The target was a transcriptional regulator of the CopG family. Its binding site was largely helical, with exposed aromatic and aliphatic side chains among charged ones, and included the C-terminal tail.

Target sequence: MKRDKVILTRVDEYIAERIEYITNNSKDIELTKSEVVRIILHAFFRSQKDKDFEKVRELAIKMRKGLL

Starting sequence of the 91-residue minibinder: NKRVKLLKYVDNFIAKQGFSPDTAINSFISLTMVASVIERKKRAGLTKKQTRKKGRQALQILVEIFEFSPKDAKALKKAVDKLVDIVFEPN

In silico complex, binder last:
Amino acid sequence: MKRDKVILTRVDEYIAERIEYITNNSKDIELTKSEVVRIILHAFFRSQKDKDFEKVRELAIKMRKGLL
Amino acid sequence: NKRVKLLKYVDNFIAKQGFSPDTAINSFISLTMVASVIERKKRAGLTKKQTRKKGRQALQILVEIFEFSPKDAKALKKAVDKLVDIVFEPN
């Protein structure tokens, strides 16, 4: 229930535009940018289950190498 | 703009595949990451052919990470080719 942890990060224009699009097209249910980010993170961790650690590491390595 | 068109194409593609919820999430992550690669390579001056190769290479990495089935990987490859076409359309 209580959301008392804060994580700050910079995102590229592509991520920012997608978050903005979802937020702006969800005003009918009063969805905020913060809620959009939480939903996306929740969906990722739920979908990856116990393999989230491995997948995040592999993605990070490939992104740092410029392959992604 | 082309980013709106790219994202709309990705949404429509995934909706039409009938993926499981997990596969749909992984496909969305993968195609948006590949779209980012494609835009960066075009901006760096690569040709359409060179960019398509880079996009397909990026997809293959994601197919291995997310363990897409051969059928789904084949469908995603066609989507990547379409993303390249969209990015390289004349204005």

All structures and binding effects described here were predicted by computation, not measured in the laboratory. Each mutant carried substitutions in the binder and was compared with the template, the best design up to that point. Residues belong to the binder unless assigned to the target.

## Mutant 1

The Ile61→Met + Leu62→Tyr mutant was predicted to associate less readily than the template. In helix 3, Ile61 had rested against target Lys62, Leu67 and Leu68, and Leu62 against target Leu68. The mutant could not be placed reliably; perhaps longer side chains fitted the tail poorly.

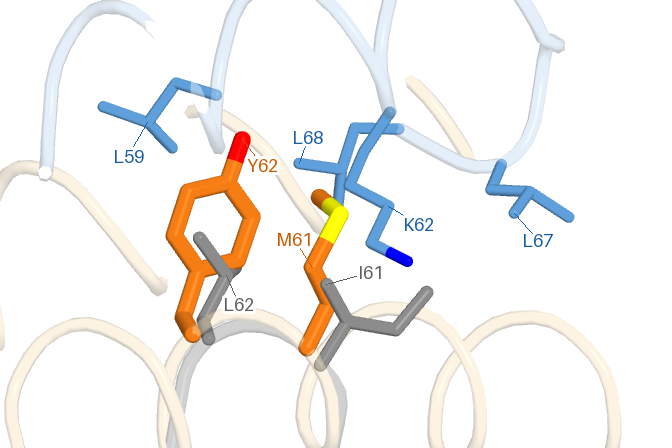
Ile61→Met + Leu62→Tyr overlaid on the template's pose, with old side chains gray, new ones orange, and target Leu59, Lys62, Leu67 and Leu68 blue. Each close-up shows one of several predicted models, with close polar atoms joined by dashes; the description keeps to bonds found in a majority of the models.

## Mutant 2

For Ala35→Leu + Ile65→Glu, predicted affinity declined. Ala35 had lacked a stable contact, whereas Ile65 had lain against target Lys55, Glu58 and Leu59. The new pose was uncertain, but a carboxylate would plausibly be unwelcome beside a glutamate and a leucine.

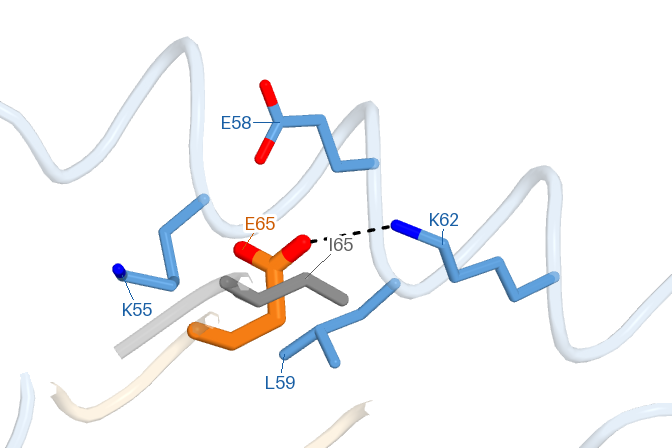
Ile65→Glu with target Lys55, Glu58, Leu59 and Lys62.

## Mutant 3

Arg3→Asn + Glu39→Leu was expected to make the binder inferior to the template. Arg3 had formed a salt bridge with target Glu17, which neutral asparagine cannot do, while Glu39 had no regular partner. No dependable complex emerged to test that explanation.

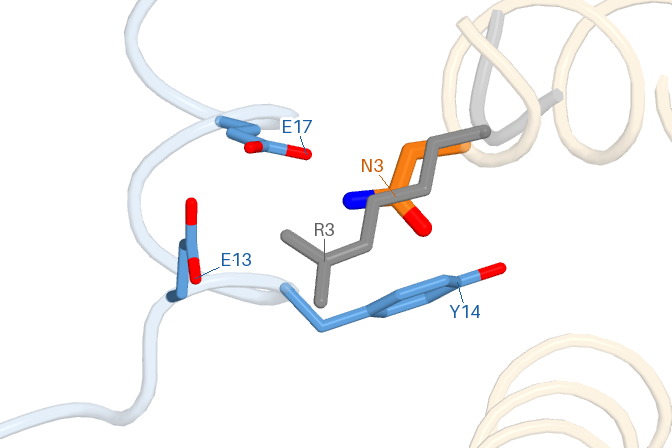
Arg3→Asn overlaid on the template's pose, near target Glu13, Tyr14 and Glu17.

## Mutant 4

Asp22→His + Leu62→Val left predicted binding potency about the same. His22 exchanged a salt bridge with target Lys49 for a hydrogen bond to the backbone of target Ser47, and Val62 still reached target Leu68. Gains and losses may have balanced, and the template was retained.

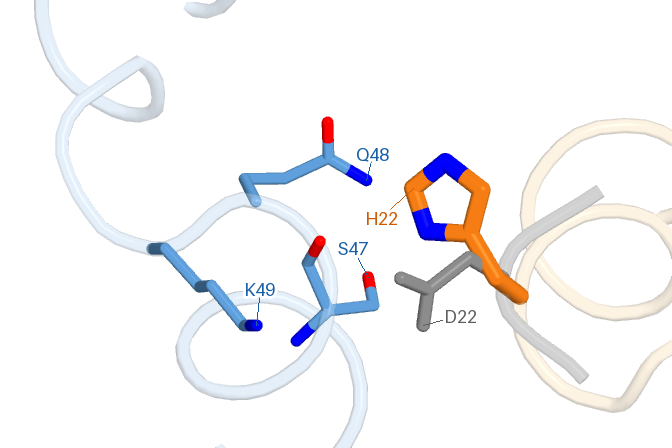
Asp22→His with target Ser47, Gln48 and Lys49.

## Mutant 5

In the modelled complex, Ile29→Ala + Glu67→Ala bound less favorably than the template. Ile29 had contacted target Phe44, and Glu67 had paired with target Lys51. Alanine probably sustained neither interaction, although the mutant's pose was unresolved.

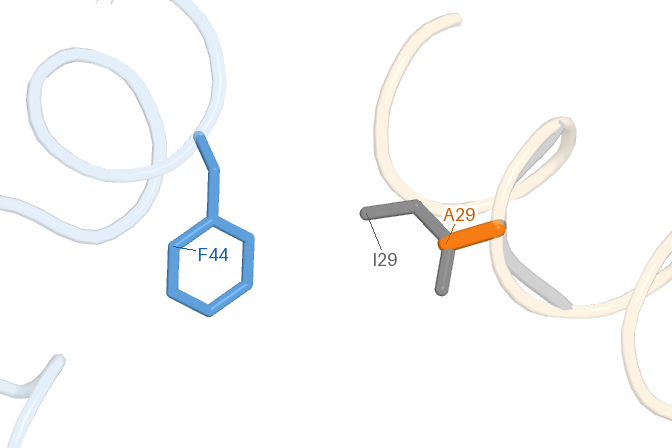
Ile29→Ala overlaid on the template's pose, near target Phe44.

## Mutant 6

The Asp22→Tyr + Ile61→Gln mutant was predicted to associate less readily. Tyrosine removed the charge that had paired with target Lys49, and glutamine put a polar amide where Ile61 had met the target's tail leucines. Either could have mattered, and no reliable structure distinguished them.

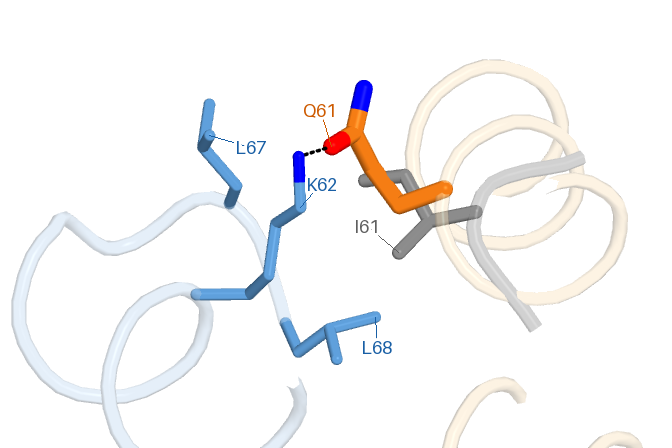
Ile61→Gln with target Lys62, Leu67 and Leu68.

## Mutant 7

For Leu7→Ile + Val10→Thr, predicted affinity improved, and this mutant became the template. In helix 1, Ile7 kept leucine's contacts with target Tyr14 and Arg18 and added target Glu17 and Tyr21, while Thr10 only grazed the site. Arg3 and Leu6 also settled against target Tyr14, and Thr32 against target Arg18, suggesting a closer fit across this region.

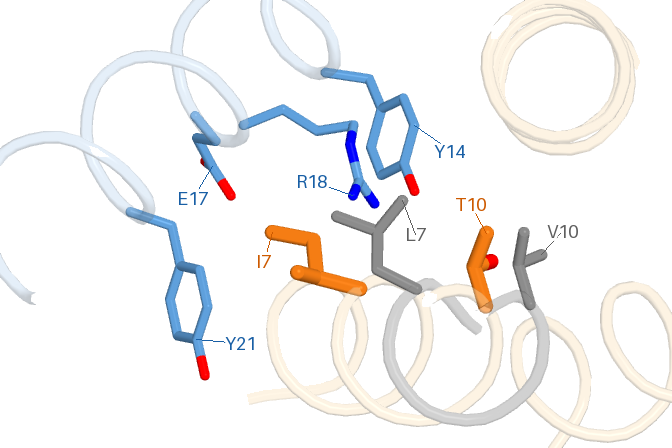
Leu7→Ile + Val10→Thr with target Tyr14, Glu17, Arg18 and Tyr21.

## Mutant 8

Ile29→Phe + Ala35→Thr was expected to make the binder superior, and both substitutions were carried forward. In helix 2, Phe29 retained the contact with target Phe44 and extended to target Leu59; Thr35, like alanine in the template, lay against target Tyr14. The larger ring may have filled the hydrophobic patch better, though it was not tested alone.

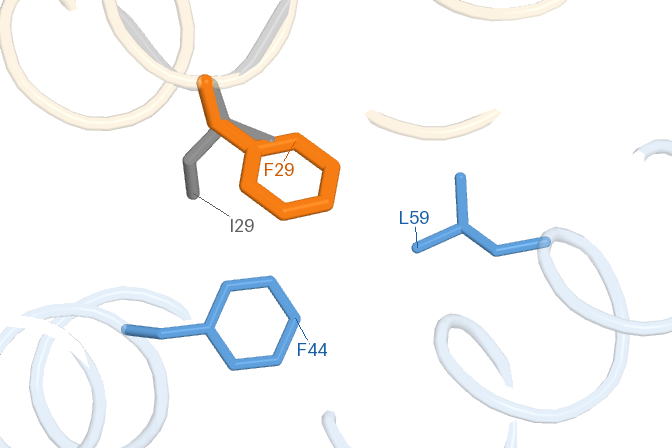
Ile29→Phe with target Phe44 and Leu59.

## Mutant 9

Phe28→Leu + Glu39→Leu raised predicted binding potency and gave the next template. Leu28 loosened a contact with target Arg18, while Leu39 pressed against target Tyr14, which glutamate had only brushed. A nonpolar side chain plausibly suited that ring. Glu39→Leu had also appeared in the unfavorable mutant 3, so the accompanying substitution or the template evidently mattered.

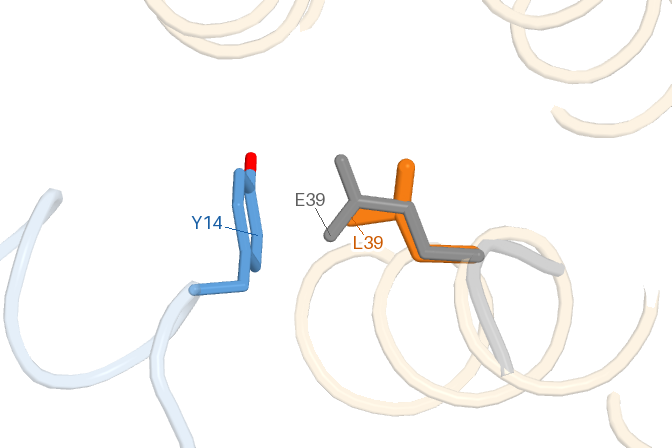
Glu39→Leu with target Tyr14.

## Mutant 10

In the modelled complex, Met33→Ser + Ser36→Leu bound far less favorably. Ser33 lost methionine's contacts with target Met63 and Leu68. Leu36 touched target Asp12, Tyr14 and Ile15 but gave up serine's hydrogen bond to the aspartate. Both substitutions probably mismatched the polarity of their surroundings.

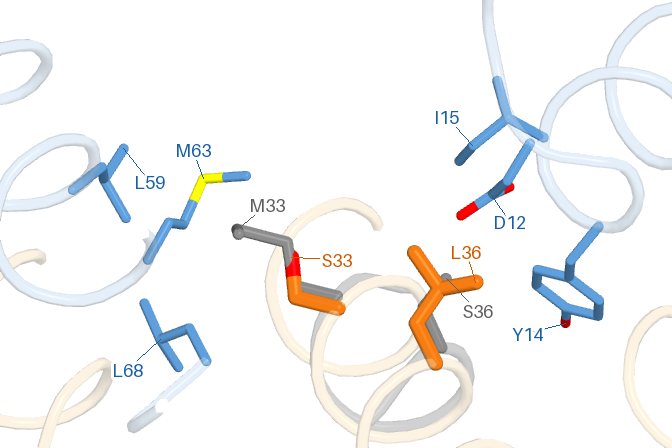
Met33→Ser + Ser36→Leu with target Asp12, Tyr14, Ile15, Leu59, Met63 and Leu68.

## Mutant 11

The Arg3→His + Leu6→Ile mutant was predicted to associate more readily and became the template. His3 gave up salt bridges with target Glu13 and Glu17, instead nestling against both and target Tyr14 and hydrogen-bonding to target Glu17. Ile6 stayed on target Tyr14, while Met33 lost touch with target Met63. Snug ring packing may have outweighed the exposed charge pairs.

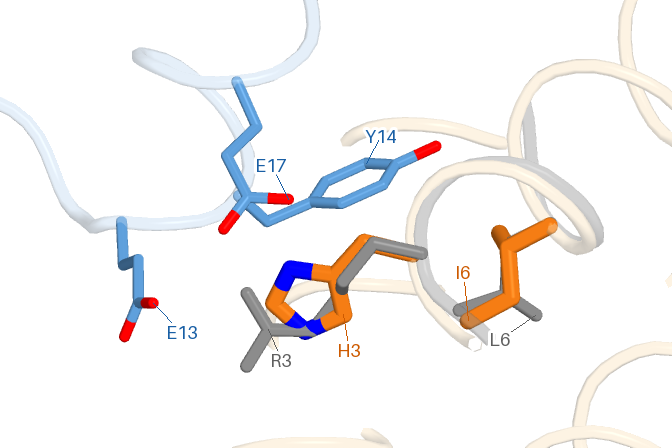
Arg3→His + Leu6→Ile with target Glu13, Tyr14 and Glu17.

## Mutant 12

For Val4→Arg + Arg40→Glu, predicted affinity stayed near that of the template, which was kept. Arg4 met target Tyr21 more fully than valine had, while Glu40 lost the hydrogen bond to the backbone of target Leu68. Either that bond contributed little or the new packing offset its loss.

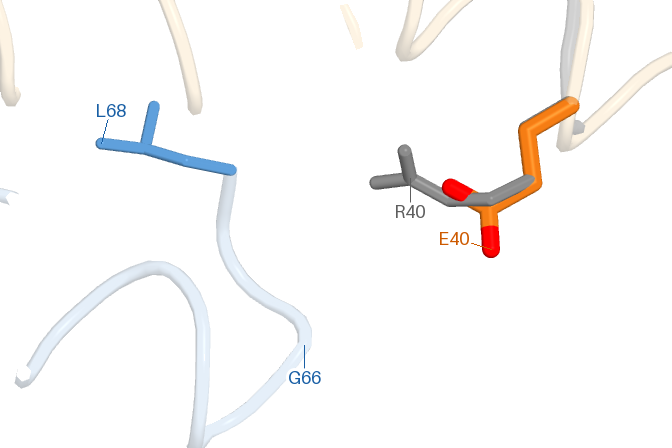
Arg40→Glu with target Gly66 and Leu68.

## Mutant 13

Ser36→Thr + Ile65→Ala was expected to make the binder far inferior. Thr36 touched target Asp12 and Ile15 without serine's hydrogen bond. Ala65 replaced packing against target Lys55, Glu58 and Leu59 with only a backbone hydrogen bond to the lysine. Met33 also parted from target Leu59, suggesting that this hydrophobic surface was left poorly covered.

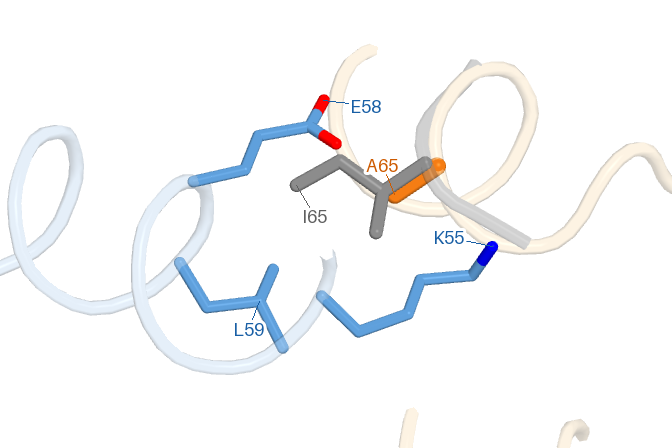
Ile65→Ala with target Lys55, Glu58 and Leu59.

## Mutant 14

Asp22→Glu + Arg43→Lys left predicted binding potency essentially unchanged and was not adopted. Glu22 made a backbone hydrogen bond with target Ser47 but lost the salt bridge to target Lys49, which again seemed dispensable. Neither side chain at position 43 engaged the target consistently.

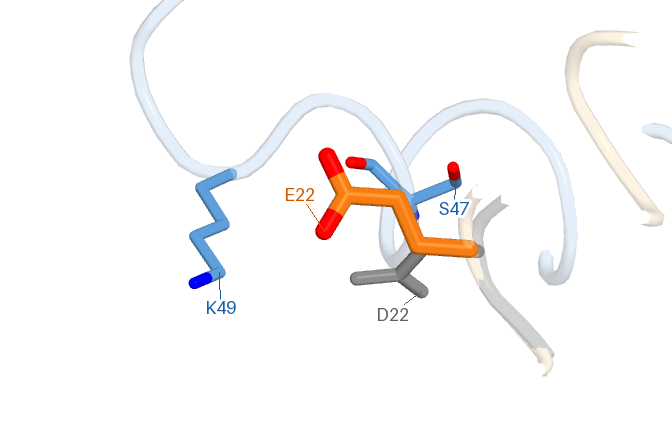
Asp22→Glu with target Ser47 and Lys49.

## Mutant 15

Ala58→Ile + Phe66→Trp was computed to bind far less favorably. Ala58 had skimmed the target's tail, and Phe66 had sat among target Phe44, Gln48, Lys55 and Leu59. Both substitutions added bulk, so crowding was plausible, but the pose was too uncertain to show it.

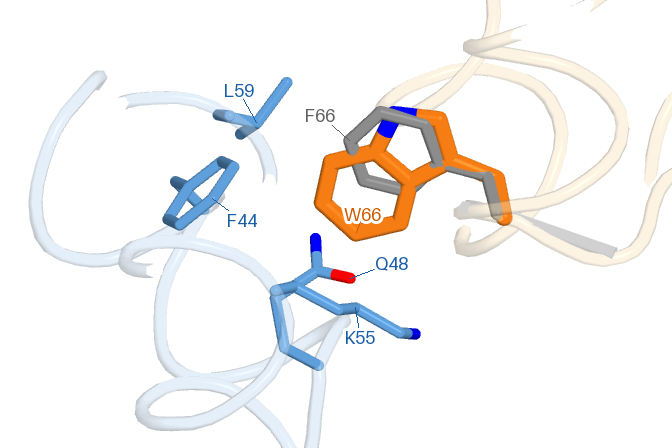
Phe66→Trp overlaid on the template's pose, near target Phe44, Gln48, Lys55 and Leu59.

## Mutant 16

The Ile7→Asn + Phe66→Ser mutant was predicted to associate far less readily. Asn7 remained at the interface and hydrogen-bonded to target Tyr14 and Arg18, whereas Ser66 kept only a glancing contact with target Lys55. New polar interactions apparently could not repay the lost hydrophobic burial.

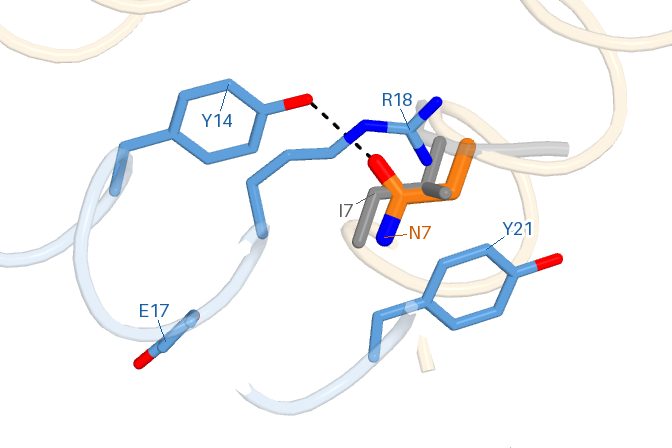
Ile7→Asn with target Tyr14, Glu17, Arg18 and Tyr21.

## Mutant 17

For Asn26→Ser + Phe29→Ala, predicted affinity declined. Ser26 preserved the hydrogen bond to target Gln48, but Ala29 no longer reached target Phe44 or Leu59. Truncation at position 29 was thus the likelier cause, consistent with mutant 5.

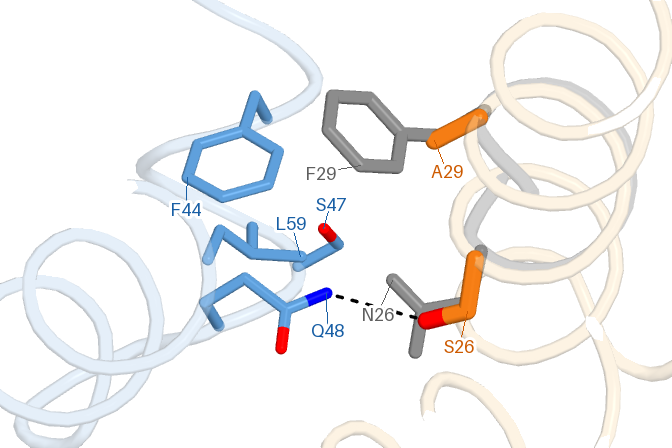
Asn26→Ser + Phe29→Ala with target Phe44, Ser47, Gln48 and Leu59.

## Mutant 18

Arg40→His + Ala58→Tyr was expected to make the binder far inferior. No trustworthy pose was obtained. Because mutant 12 had tolerated losing the bond from Arg40 to target Leu68, suspicion fell on the large tyrosine, which may have collided with the target's tail.

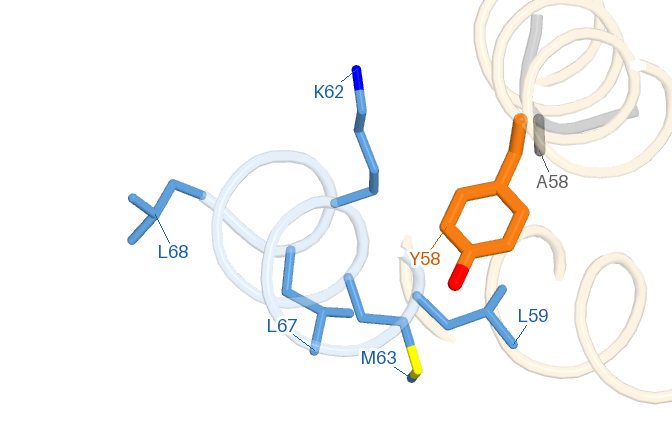
Ala58→Tyr with target Leu59, Lys62, Met63, Leu67 and Leu68.

## Mutant 19

Ile7→Glu + Arg40→Trp greatly reduced predicted binding potency. Glutamate put a charge where Ile7 had covered target Tyr14, Arg18 and Tyr21, and tryptophan put a bulky ring where Arg40 had bonded to the target's tail. Without a well-defined complex, their effects could not be separated.

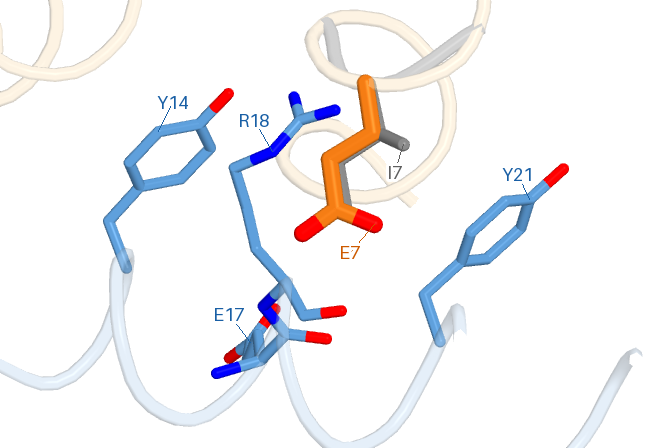
Ile7→Glu overlaid on the template's pose, near target Tyr14, Glu17, Arg18 and Tyr21.

## The resulting design

Mutant 11 was the best overall and was predicted to bind far better than the starting design. It carried Arg3→His + Leu6→Ile + Leu7→Ile + Val10→Thr + Phe28→Leu + Ile29→Phe + Ala35→Thr + Glu39→Leu.

Final sequence: NKHVKIIKYTDNFIAKQGFSPDTAINSLFSLTMVTSVILRKKRAGLTKKQTRKKGRQALQILVEIFEFSPKDAKALKKAVDKLVDIVFEPN

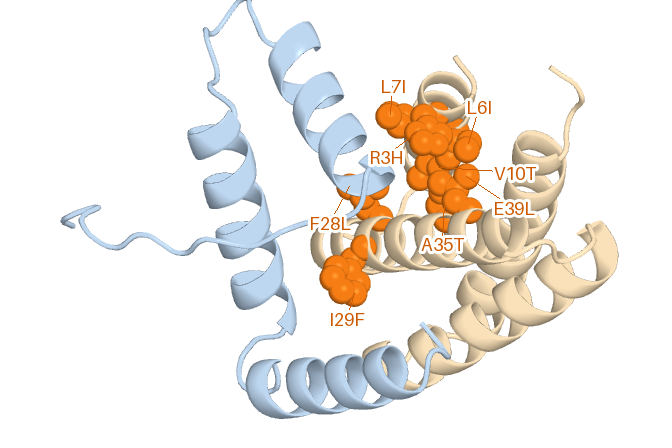
The whole final complex, with the target pale blue, the binder pale orange, and side chains that differ from the start as orange spheres.

Because substitutions came in pairs, the preferences of individual positions remained inferences. Around target Tyr14, Arg18 and Tyr21, the predictions favored close, mostly nonpolar packing: aliphatic side chains at binder positions 6, 7 and 39, supported by Thr32 and Thr35, with a hydrogen-bonding ring at 3. From target Phe44 and Leu59 to the tail, they favored phenylalanine at binder positions 29 and 66 and medium-sized hydrophobic side chains at 33, 61, 62 and 65. Small residues were preferred at 36, where serine bonded to target Asp12, and at 58, where alanine left room for the tail.

The polar contacts of Asp22 and Arg40 appeared more negotiable. The changes to avoid, by these predictions, were polar or charged side chains at 7, 61 or 65, truncation at 29, 33, 65 or 66, and added bulk at 36, 58, 62 or 66.